# Mutations in an antibody Fv designed against an acyl carrier protein

The target is an acyl carrier protein from Nocardiopsaceae: MAEPLKMEEMVEIISTCAGVDTDPVTAATHTFEELGVDSLAVMGMVTEIEHRTGRRLAEGADSSPGPTDLLDLVNGTITKEA

Starting Fv, numbered sequentially along each chain: VH: EVQLQQSGPELVQPGASVKISCKTSGYISTVEVIHWVKQSHGKSLEWIGGIITSSSVTSYKQSFKDKATLTVDKSSSTAYMELNSLTSEDSAVYYCATSRWDYWGQGTLVTVSA VL: DILLTQSPAILSVSPGERVSFSCRASQSVGKLLHWFQQRINGSPRLLIEYTSRRASGIPSRFSGSGSGTDFTLTINSVESEDIADYYCQQKYKLPFTFGSGTKLEIK

Backbone model:
Amino acid sequence: MAEPLKMEEMVEIISTCAGVDTDPVTAATHTFEELGVDSLAVMGMVTEIEHRTGRRLAEGADSSPGPTDLLDLVNGTITKEA
Amino acid sequence: EVQLQQSGPELVQPGASVKISCKTSGYISTVEVIHWVKQSHGKSLEWIGGIITSSSVTSYKQSFKDKATLTVDKSSSTAYMELNSLTSEDSAVYYCATSRWDYWGQGTLVTVSA
Amino acid sequence: DILLTQSPAILSVSPGERVSFSCRASQSVGKLLHWFQQRINGSPRLLIEYTSRRASGIPSRFSGSGSGTDFTLTINSVESEDIADYYCQQKYKLPFTFGSGTKLEIK
Repeated sequence: MAEPLKMEEMVEIISTCAGVDTDPVTAATHTFEELGVDSLAVMGMVTEIEHRTGRRLAEGADSSPGPTDLLDLVNGTITKEA
Repeated sequence: EVQLQQSGPELVQPGASVKISCKTSGYISTVEVIHWVKQSHGKSLEWIGGIITSSSVTSYKQSFKDKATLTVDKSSSTAYMELNSLTSEDSAVYYCATSRWDYWGQGTLVTVSA
Repeated sequence: DILLTQSPAILSVSPGERVSFSCRASQSVGKLLHWFQQRINGSPRLLIEYTSRRASGIPSRFSGSGSGTDFTLTINSVESEDIADYYCQQKYKLPFTFGSGTKLEIK
């Protein structure tokens, strides 16, 4: 699957897997703990992402502190230098 | 180390517009948010809004929706805030900050003079 | 909008004293409260996130506590470099809001 996972898609996955409704800017600003997403829900989210992308995520993906960290892991290391 | 460099101070007339830049350097997530914050003299900090740098998705405080426009130029790693229809109440220092509030620009003073 | 009220407006203490800053929210924000330091002519600097977690590089003399509506930032032994304004911020609900600030002065 060639396209990077976007924060809008992450928000949908958070809603589906964790029952937490949020928005892309809030999700990108918060940890899972701050959003009220527990570790079990994050494990389910990792499974869903693996299904959507066809990729096996690295060990420890379910320990990502927040949505941004999980997305960076899913999409690989993507950095922008000025 | 992440650094945010803002454009220099602006002295402008009422009714004009100004566009402030915030250039990031160092490591940054592709889904990073750039927040914009206003600080009027003698007053506290006020969140204006935020923009996701990869998608240009924005969120604004309602009172700033008609005042501020947030954009990003991904190729230059630069976020922008344009303030329109300036009045003396817009005179303030404006900051940009990263998603988790751990890195801030140096601030941009905007002075609206009669 | 969630109003954050900081008291007092000014704290004046001697070096080495313990000082506490109060932040009260108009409704519960859980533990989603941050503290910032702003020195004269400086940008805000994150001190404490999530009520009690020190940000990277913040000395251990800074601590935070509270939940819901009442929050406290404490400096165990004030140093001269701590002269600054201190702000709380909630990120529980959009729009994110900041408190009115408390100025710390050294006698």

All structures and outcomes here are computed predictions, untested by experiment.

## Step 1: VL Tyr92

VL Tyr92 to Leu changes a CDR-L3 residue with no stable target contact. The mutant is predicted to bind about as tightly, and the baseline stands. Leucine also makes no lasting contact, which may explain the tolerance, although VH Thr30 gains hydrogen bonds to target Asp72.

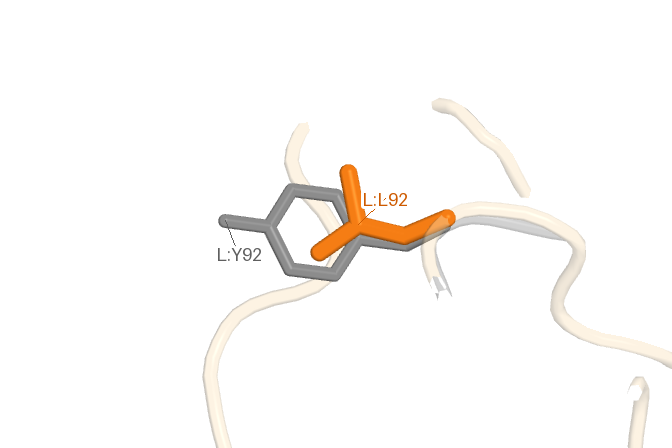
VL Tyr92 to Leu, old side chain gray and new orange, with no target residue (otherwise blue) close enough to draw. The close-ups each come from a single predicted structure, whose polar contacts are dashed; only those that persist from model to model count as bonds in the text.

## Step 2: VH Arg100

VH Arg100 to His replaces a CDR-H3 residue salt-bridged to target Asp69. Predicted binding holds steady, and arginine stays. Histidine lies against target Thr29 and His30 and hydrogen-bonds to the Thr29 backbone, perhaps offsetting the lost bridge.

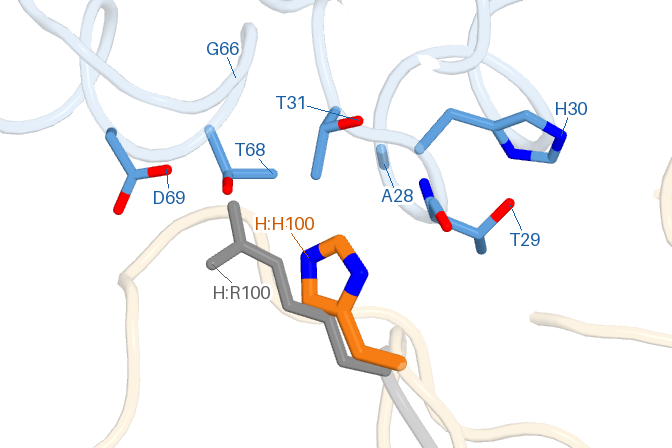
VH Arg100 to His, with target Thr29, His30 and Asp69.

## Step 3: VL Leu94

VL Leu94 to Gln alters a CDR-L3 residue that grazes target Asp23 and Thr26. The prediction is favorable, and the mutation joins the baseline. Glutamine hydrogen-bonds to both, while VH Arg100 gains a hydrogen bond to target Thr68. In this background, an amide seems to suit the polar patch.

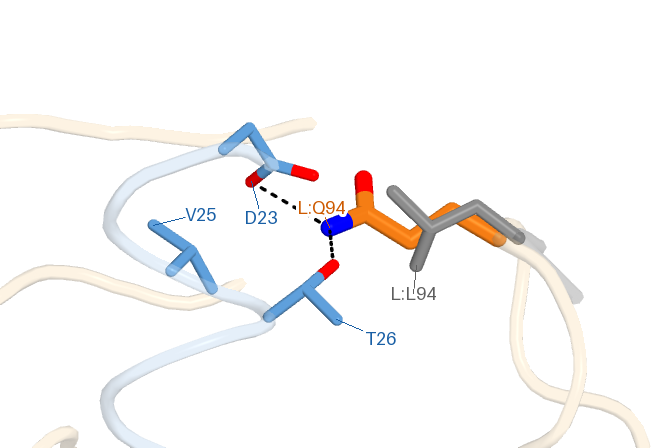
VL Leu94 to Gln, with target Asp23 and Thr26.

## Step 4: VL Lys91

VL Lys91 to Thr shortens a CDR-L3 residue that salt-bridges target Glu34, hydrogen-bonds to the Thr29 backbone and contacts His30. The mutant is predicted to bind more loosely and is dropped. Threonine keeps only a backbone hydrogen bond to target His30. Losing the positive charge probably matters, since VL Glu49 now sits near target Glu34.

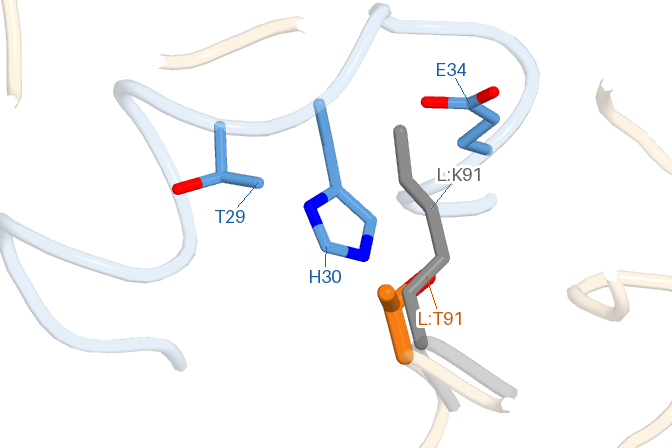
VL Lys91 to Thr, with target Thr29, His30 and Glu34.

## Step 5: VH Ser55

VH Ser55 to Glu lengthens a CDR-H2 residue that scarcely reaches target Glu8. Predicted binding improves, and the mutation is kept. Glutamate rests against target Lys6 and Met7 and hydrogen-bonds to the Met7 backbone, apparently outweighing repulsion from nearby Glu8.

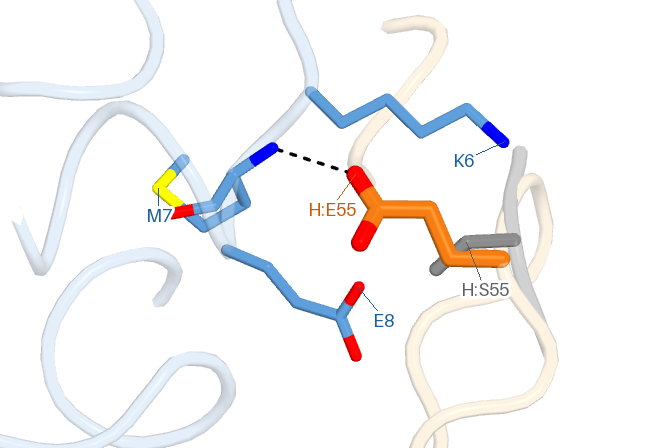
VH Ser55 to Glu, with target Lys6, Met7 and Glu8.

## Step 6: VH Tyr27, VH Ile28, VL Leu32

This step combines VH Tyr27 to Phe and Ile28 to Val in CDR-H1 with VL Leu32 to Ala in CDR-L1. The tyrosine touches target Thr79, the leucine target Glu34, and the isoleucine nothing consistently. The prediction is unfavorable, and the baseline stands. No replacement holds a contact, and VH Val31 loses target Met7. Smaller side chains may give up useful packing, though their effects cannot be separated.

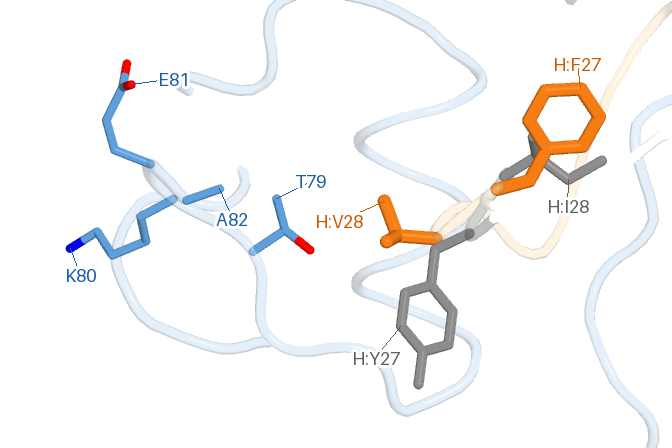
VH Tyr27 to Phe and Ile28 to Val, with target Thr79 through Ala82.

## Step 7: VH Val57, VL Lys91, VL Phe96

VH Val57 to Tyr in CDR-H2 accompanies VL Lys91 to Thr and Phe96 to Tyr in CDR-L3. On the target, the valine touches Pro24, the lysine Thr29, His30 and Glu34, and the phenylalanine His30. The mutant is predicted to bind far more tightly and becomes the baseline.

VH Tyr57 spans target Glu8, Pro24 and Val25. VL Thr91 hydrogen-bonds to target His30, and VL Tyr96 to the side chain and backbone of target Thr26. VL Leu32 gains target His30, while CDR-H1 loses target Met7, Leu71 and Asp72. VH Arg100 takes over the lysine's bonds to target Thr29 and Glu34, possibly explaining why threonine is now tolerated. No single mutation can be credited.

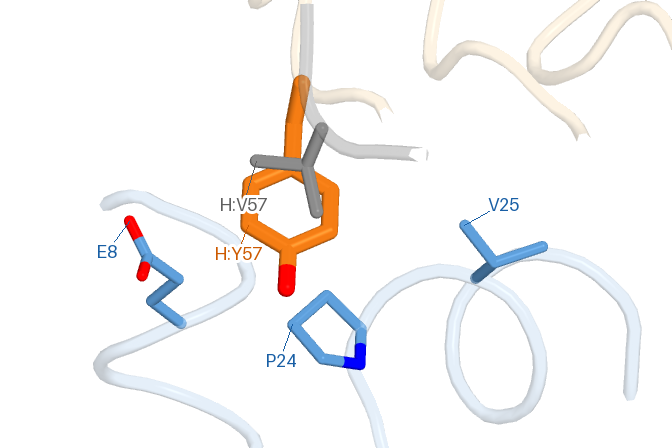
VH Val57 to Tyr, with target Glu8, Pro24 and Val25.

## Step 8: VH Glu55, VL Thr91, VL Gln94

VH Glu55 to Trp, VL Thr91 to His and VL Gln94 to Arg replace the respective partners of target Lys6 and Met7, His30, and Asp23. Predicted binding worsens sharply, and all are discarded. The complex cannot be modelled reliably, so contacts offer no explanation, although every replacement is bulkier.

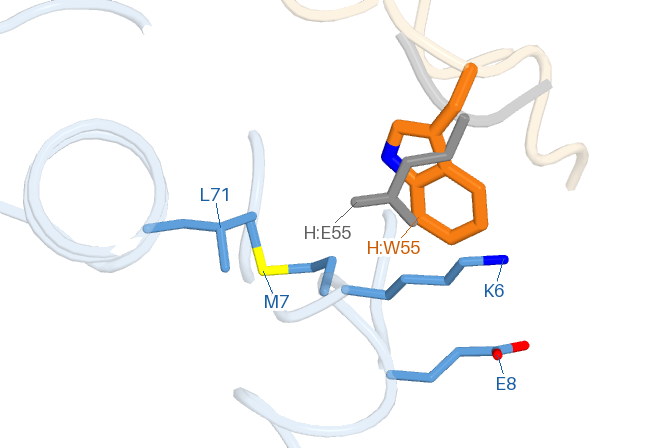
VH Glu55 to Trp, with target Lys6, Met7 and Glu8.

## Step 9: VH Val31

VH Val31 to Asn changes a CDR-H1 residue that currently has no stable contact. The prediction is strongly unfavorable, and valine stays. Asparagine touches target Leu71 and, like VH Ser29, hydrogen-bonds to target Asp72. Packing on target Thr29 and His30 is lost, although VH His35 gains a hydrogen bond to the former. The new bonds may draw the Fv into a poorer fit.

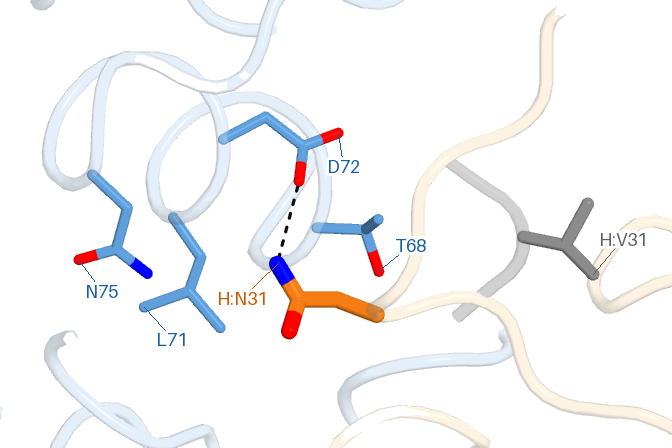
VH Val31 to Asn, the old binder overlaid on the new pose, with target Leu71 and Asp72.

## Step 10: VL Gln94

VL Gln94 to Leu reverts a residue that touches and hydrogen-bonds to target Asp23. The mutant is predicted to bind about as tightly, and glutamine remains. Leucine keeps the packing without the bond. The amide may matter less now that VL Tyr96 engages target Thr26.

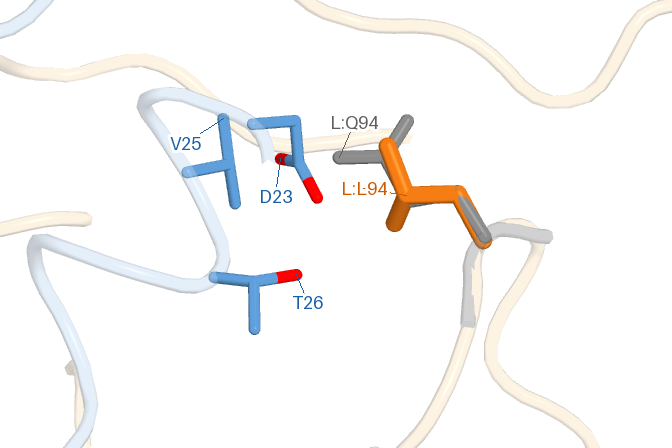
VL Gln94 to Leu, with target Asp23 and Thr26.

## Step 11: VL Leu32

VL Leu32 to Phe enlarges a side chain lying against target His30 and Glu34. Predicted binding worsens greatly, and leucine stays. Phenylalanine retains only target Glu34, and VL Thr91 loses its hydrogen bond to target His30, suggesting that the ring fits poorly here.

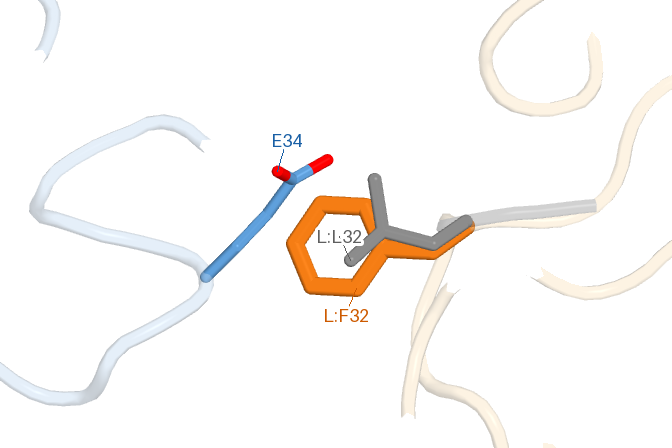
VL Leu32 to Phe, the old binder overlaid on the new pose, with target Glu34.

## Step 12: VL Tyr50, Arg53, Tyr96

VL Tyr50 to His and Arg53 to Asn in CDR-L2 accompany VL Tyr96 to Leu. The first two engage target Glu34 through packing and a salt bridge, respectively, and the third hydrogen-bonds to target Thr26. The prediction is strongly unfavorable, and none is kept. Histidine still touches target Glu34, but asparagine and leucine hold no contacts. The lost polar interactions probably contribute, in unknown proportions.

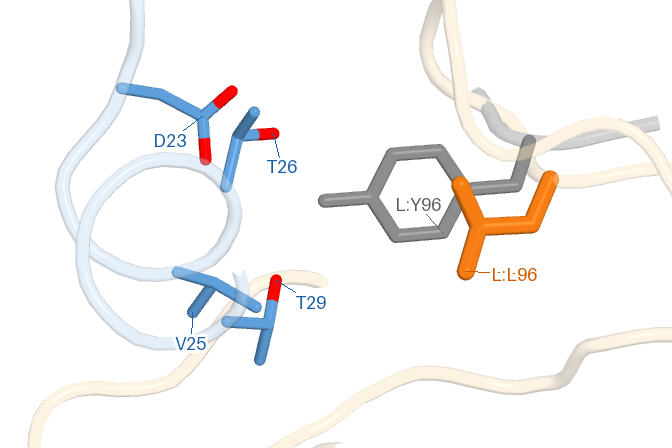
VL Tyr96 to Leu, with target Val25, Thr26 and Thr29.

## Step 13: VH Glu55, VH Tyr57, VL Tyr96

VH Glu55 to Arg, VH Tyr57 to Lys and VL Tyr96 to Phe alter residues covering target Lys6 through Glu8 and Pro24 through Thr26. The mutant is predicted to bind far more loosely and is dropped. No dependable binding geometry emerges, leaving the cause unresolved.

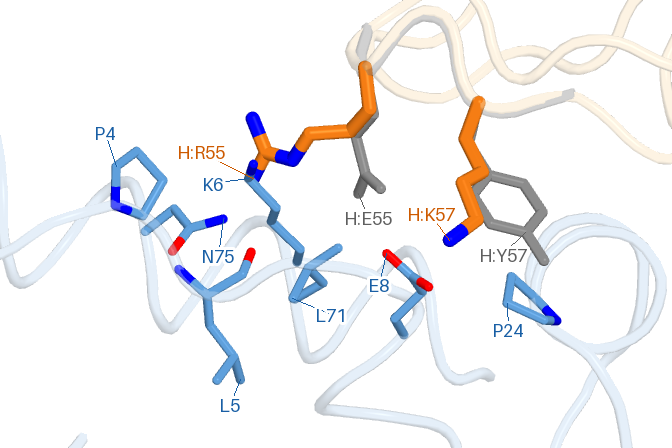
VH Glu55 to Arg and Tyr57 to Lys, overlaid on the baseline pose, with target Lys6, Glu8 and Pro24.

## Step 14: VH Tyr57

VH Tyr57 to Lys, now alone, removes the ring covering target Glu8, Pro24 and Val25. Predicted binding worsens sharply, and tyrosine stays. Lysine salt-bridges target Glu8 and keeps Pro24 but loses Val25. Broad aromatic packing appears more valuable here than a charge pair.

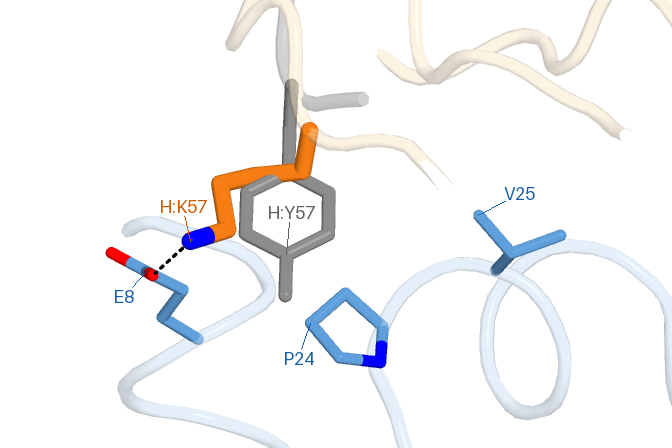
VH Tyr57 to Lys, with target Glu8, Pro24 and Val25.

## Step 15: VH Ser99

VH Ser99 to Gly removes a CDR-H3 side chain resting on target Thr29. The prediction is favorable, and glycine enters the baseline. It only brushes that threonine, so contacts do not explain the gain. Extra room or backbone freedom may help.

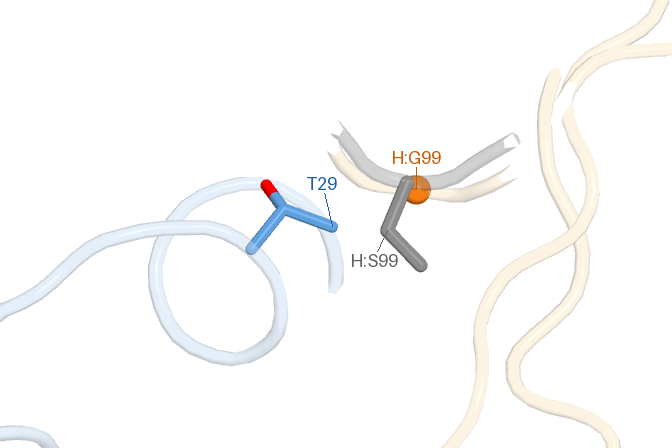
VH Ser99 to Gly, with target Thr29.

## Step 16: VH Ile52

VH Ile52 to Leu reshapes a CDR-H2 residue nestled against target Met7, Pro24, Val25 and Ala28. The mutant is predicted to bind more loosely, and isoleucine stays. Leucine reaches only target Met7, and VL Tyr96 loses target Val25. This hydrophobic patch seems sensitive to where the side chain branches.

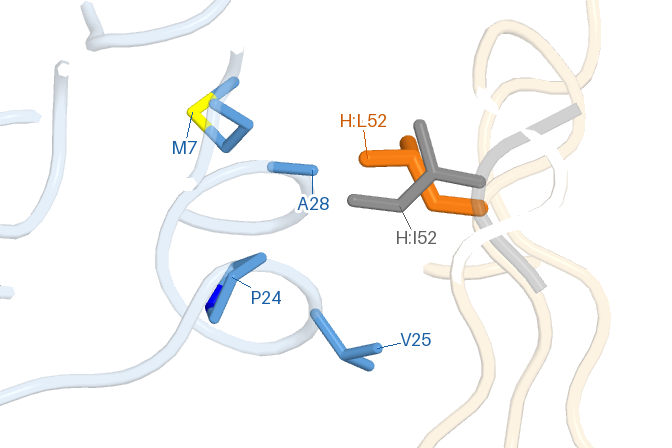
VH Ile52 to Leu, with target Met7, Pro24, Val25 and Ala28.

## What the predictions favor

The best design carries VH Ser55 to Glu, Val57 to Tyr and Ser99 to Gly, with VL Lys91 to Thr, Leu94 to Gln and Phe96 to Tyr. It is predicted to bind far better than the starting Fv, through a confidently modelled interface.

Final sequence: VH: EVQLQQSGPELVQPGASVKISCKTSGYISTVEVIHWVKQSHGKSLEWIGGIITSESYTSYKQSFKDKATLTVDKSSSTAYMELNSLTSEDSAVYYCATGRWDYWGQGTLVTVSA VL: DILLTQSPAILSVSPGERVSFSCRASQSVGKLLHWFQQRINGSPRLLIEYTSRRASGIPSRFSGSGSGTDFTLTINSVESEDIADYYCQQTYKQPYTFGSGTKLEIK

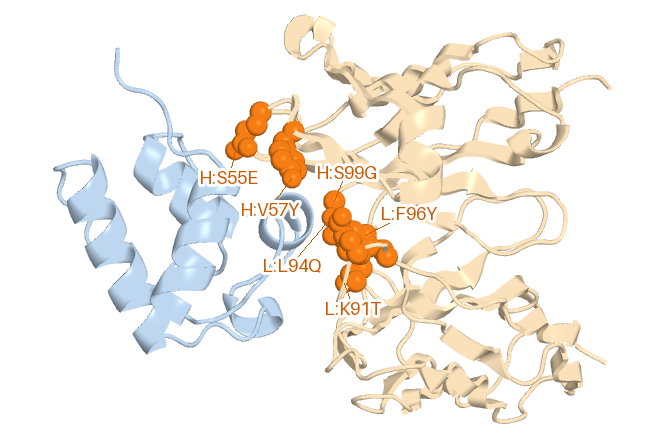
The final complex, target pale blue and binder pale orange, with mutated side chains as orange spheres.

Around target Met7, Pro24 and Val25, the predictions favor beta-branched VH Ile52 and aromatic VH Tyr57, with VH Glu55 accepting a hydrogen bond from the target backbone. Target Thr26 and His30 pair with the hydroxyl-bearing VL Tyr96 and Thr91, favored as a set with VH Tyr57. Target Glu34 is met by the positive charges of VH Arg100 and VL Arg53 and by packing from VL Tyr50 and the medium-sized VL Leu32. Glycine is preferred to serine at VH position 99, while VL position 94 accepts glutamine or leucine in the later background.

The predictions argue against asparagine at VH position 31, leucine at VH position 52, lysine at VH position 57, phenylalanine at VL position 32, and uncompensated loss of positive charge near target Glu34. They favor preserving close packing over adding a polar bond at its expense.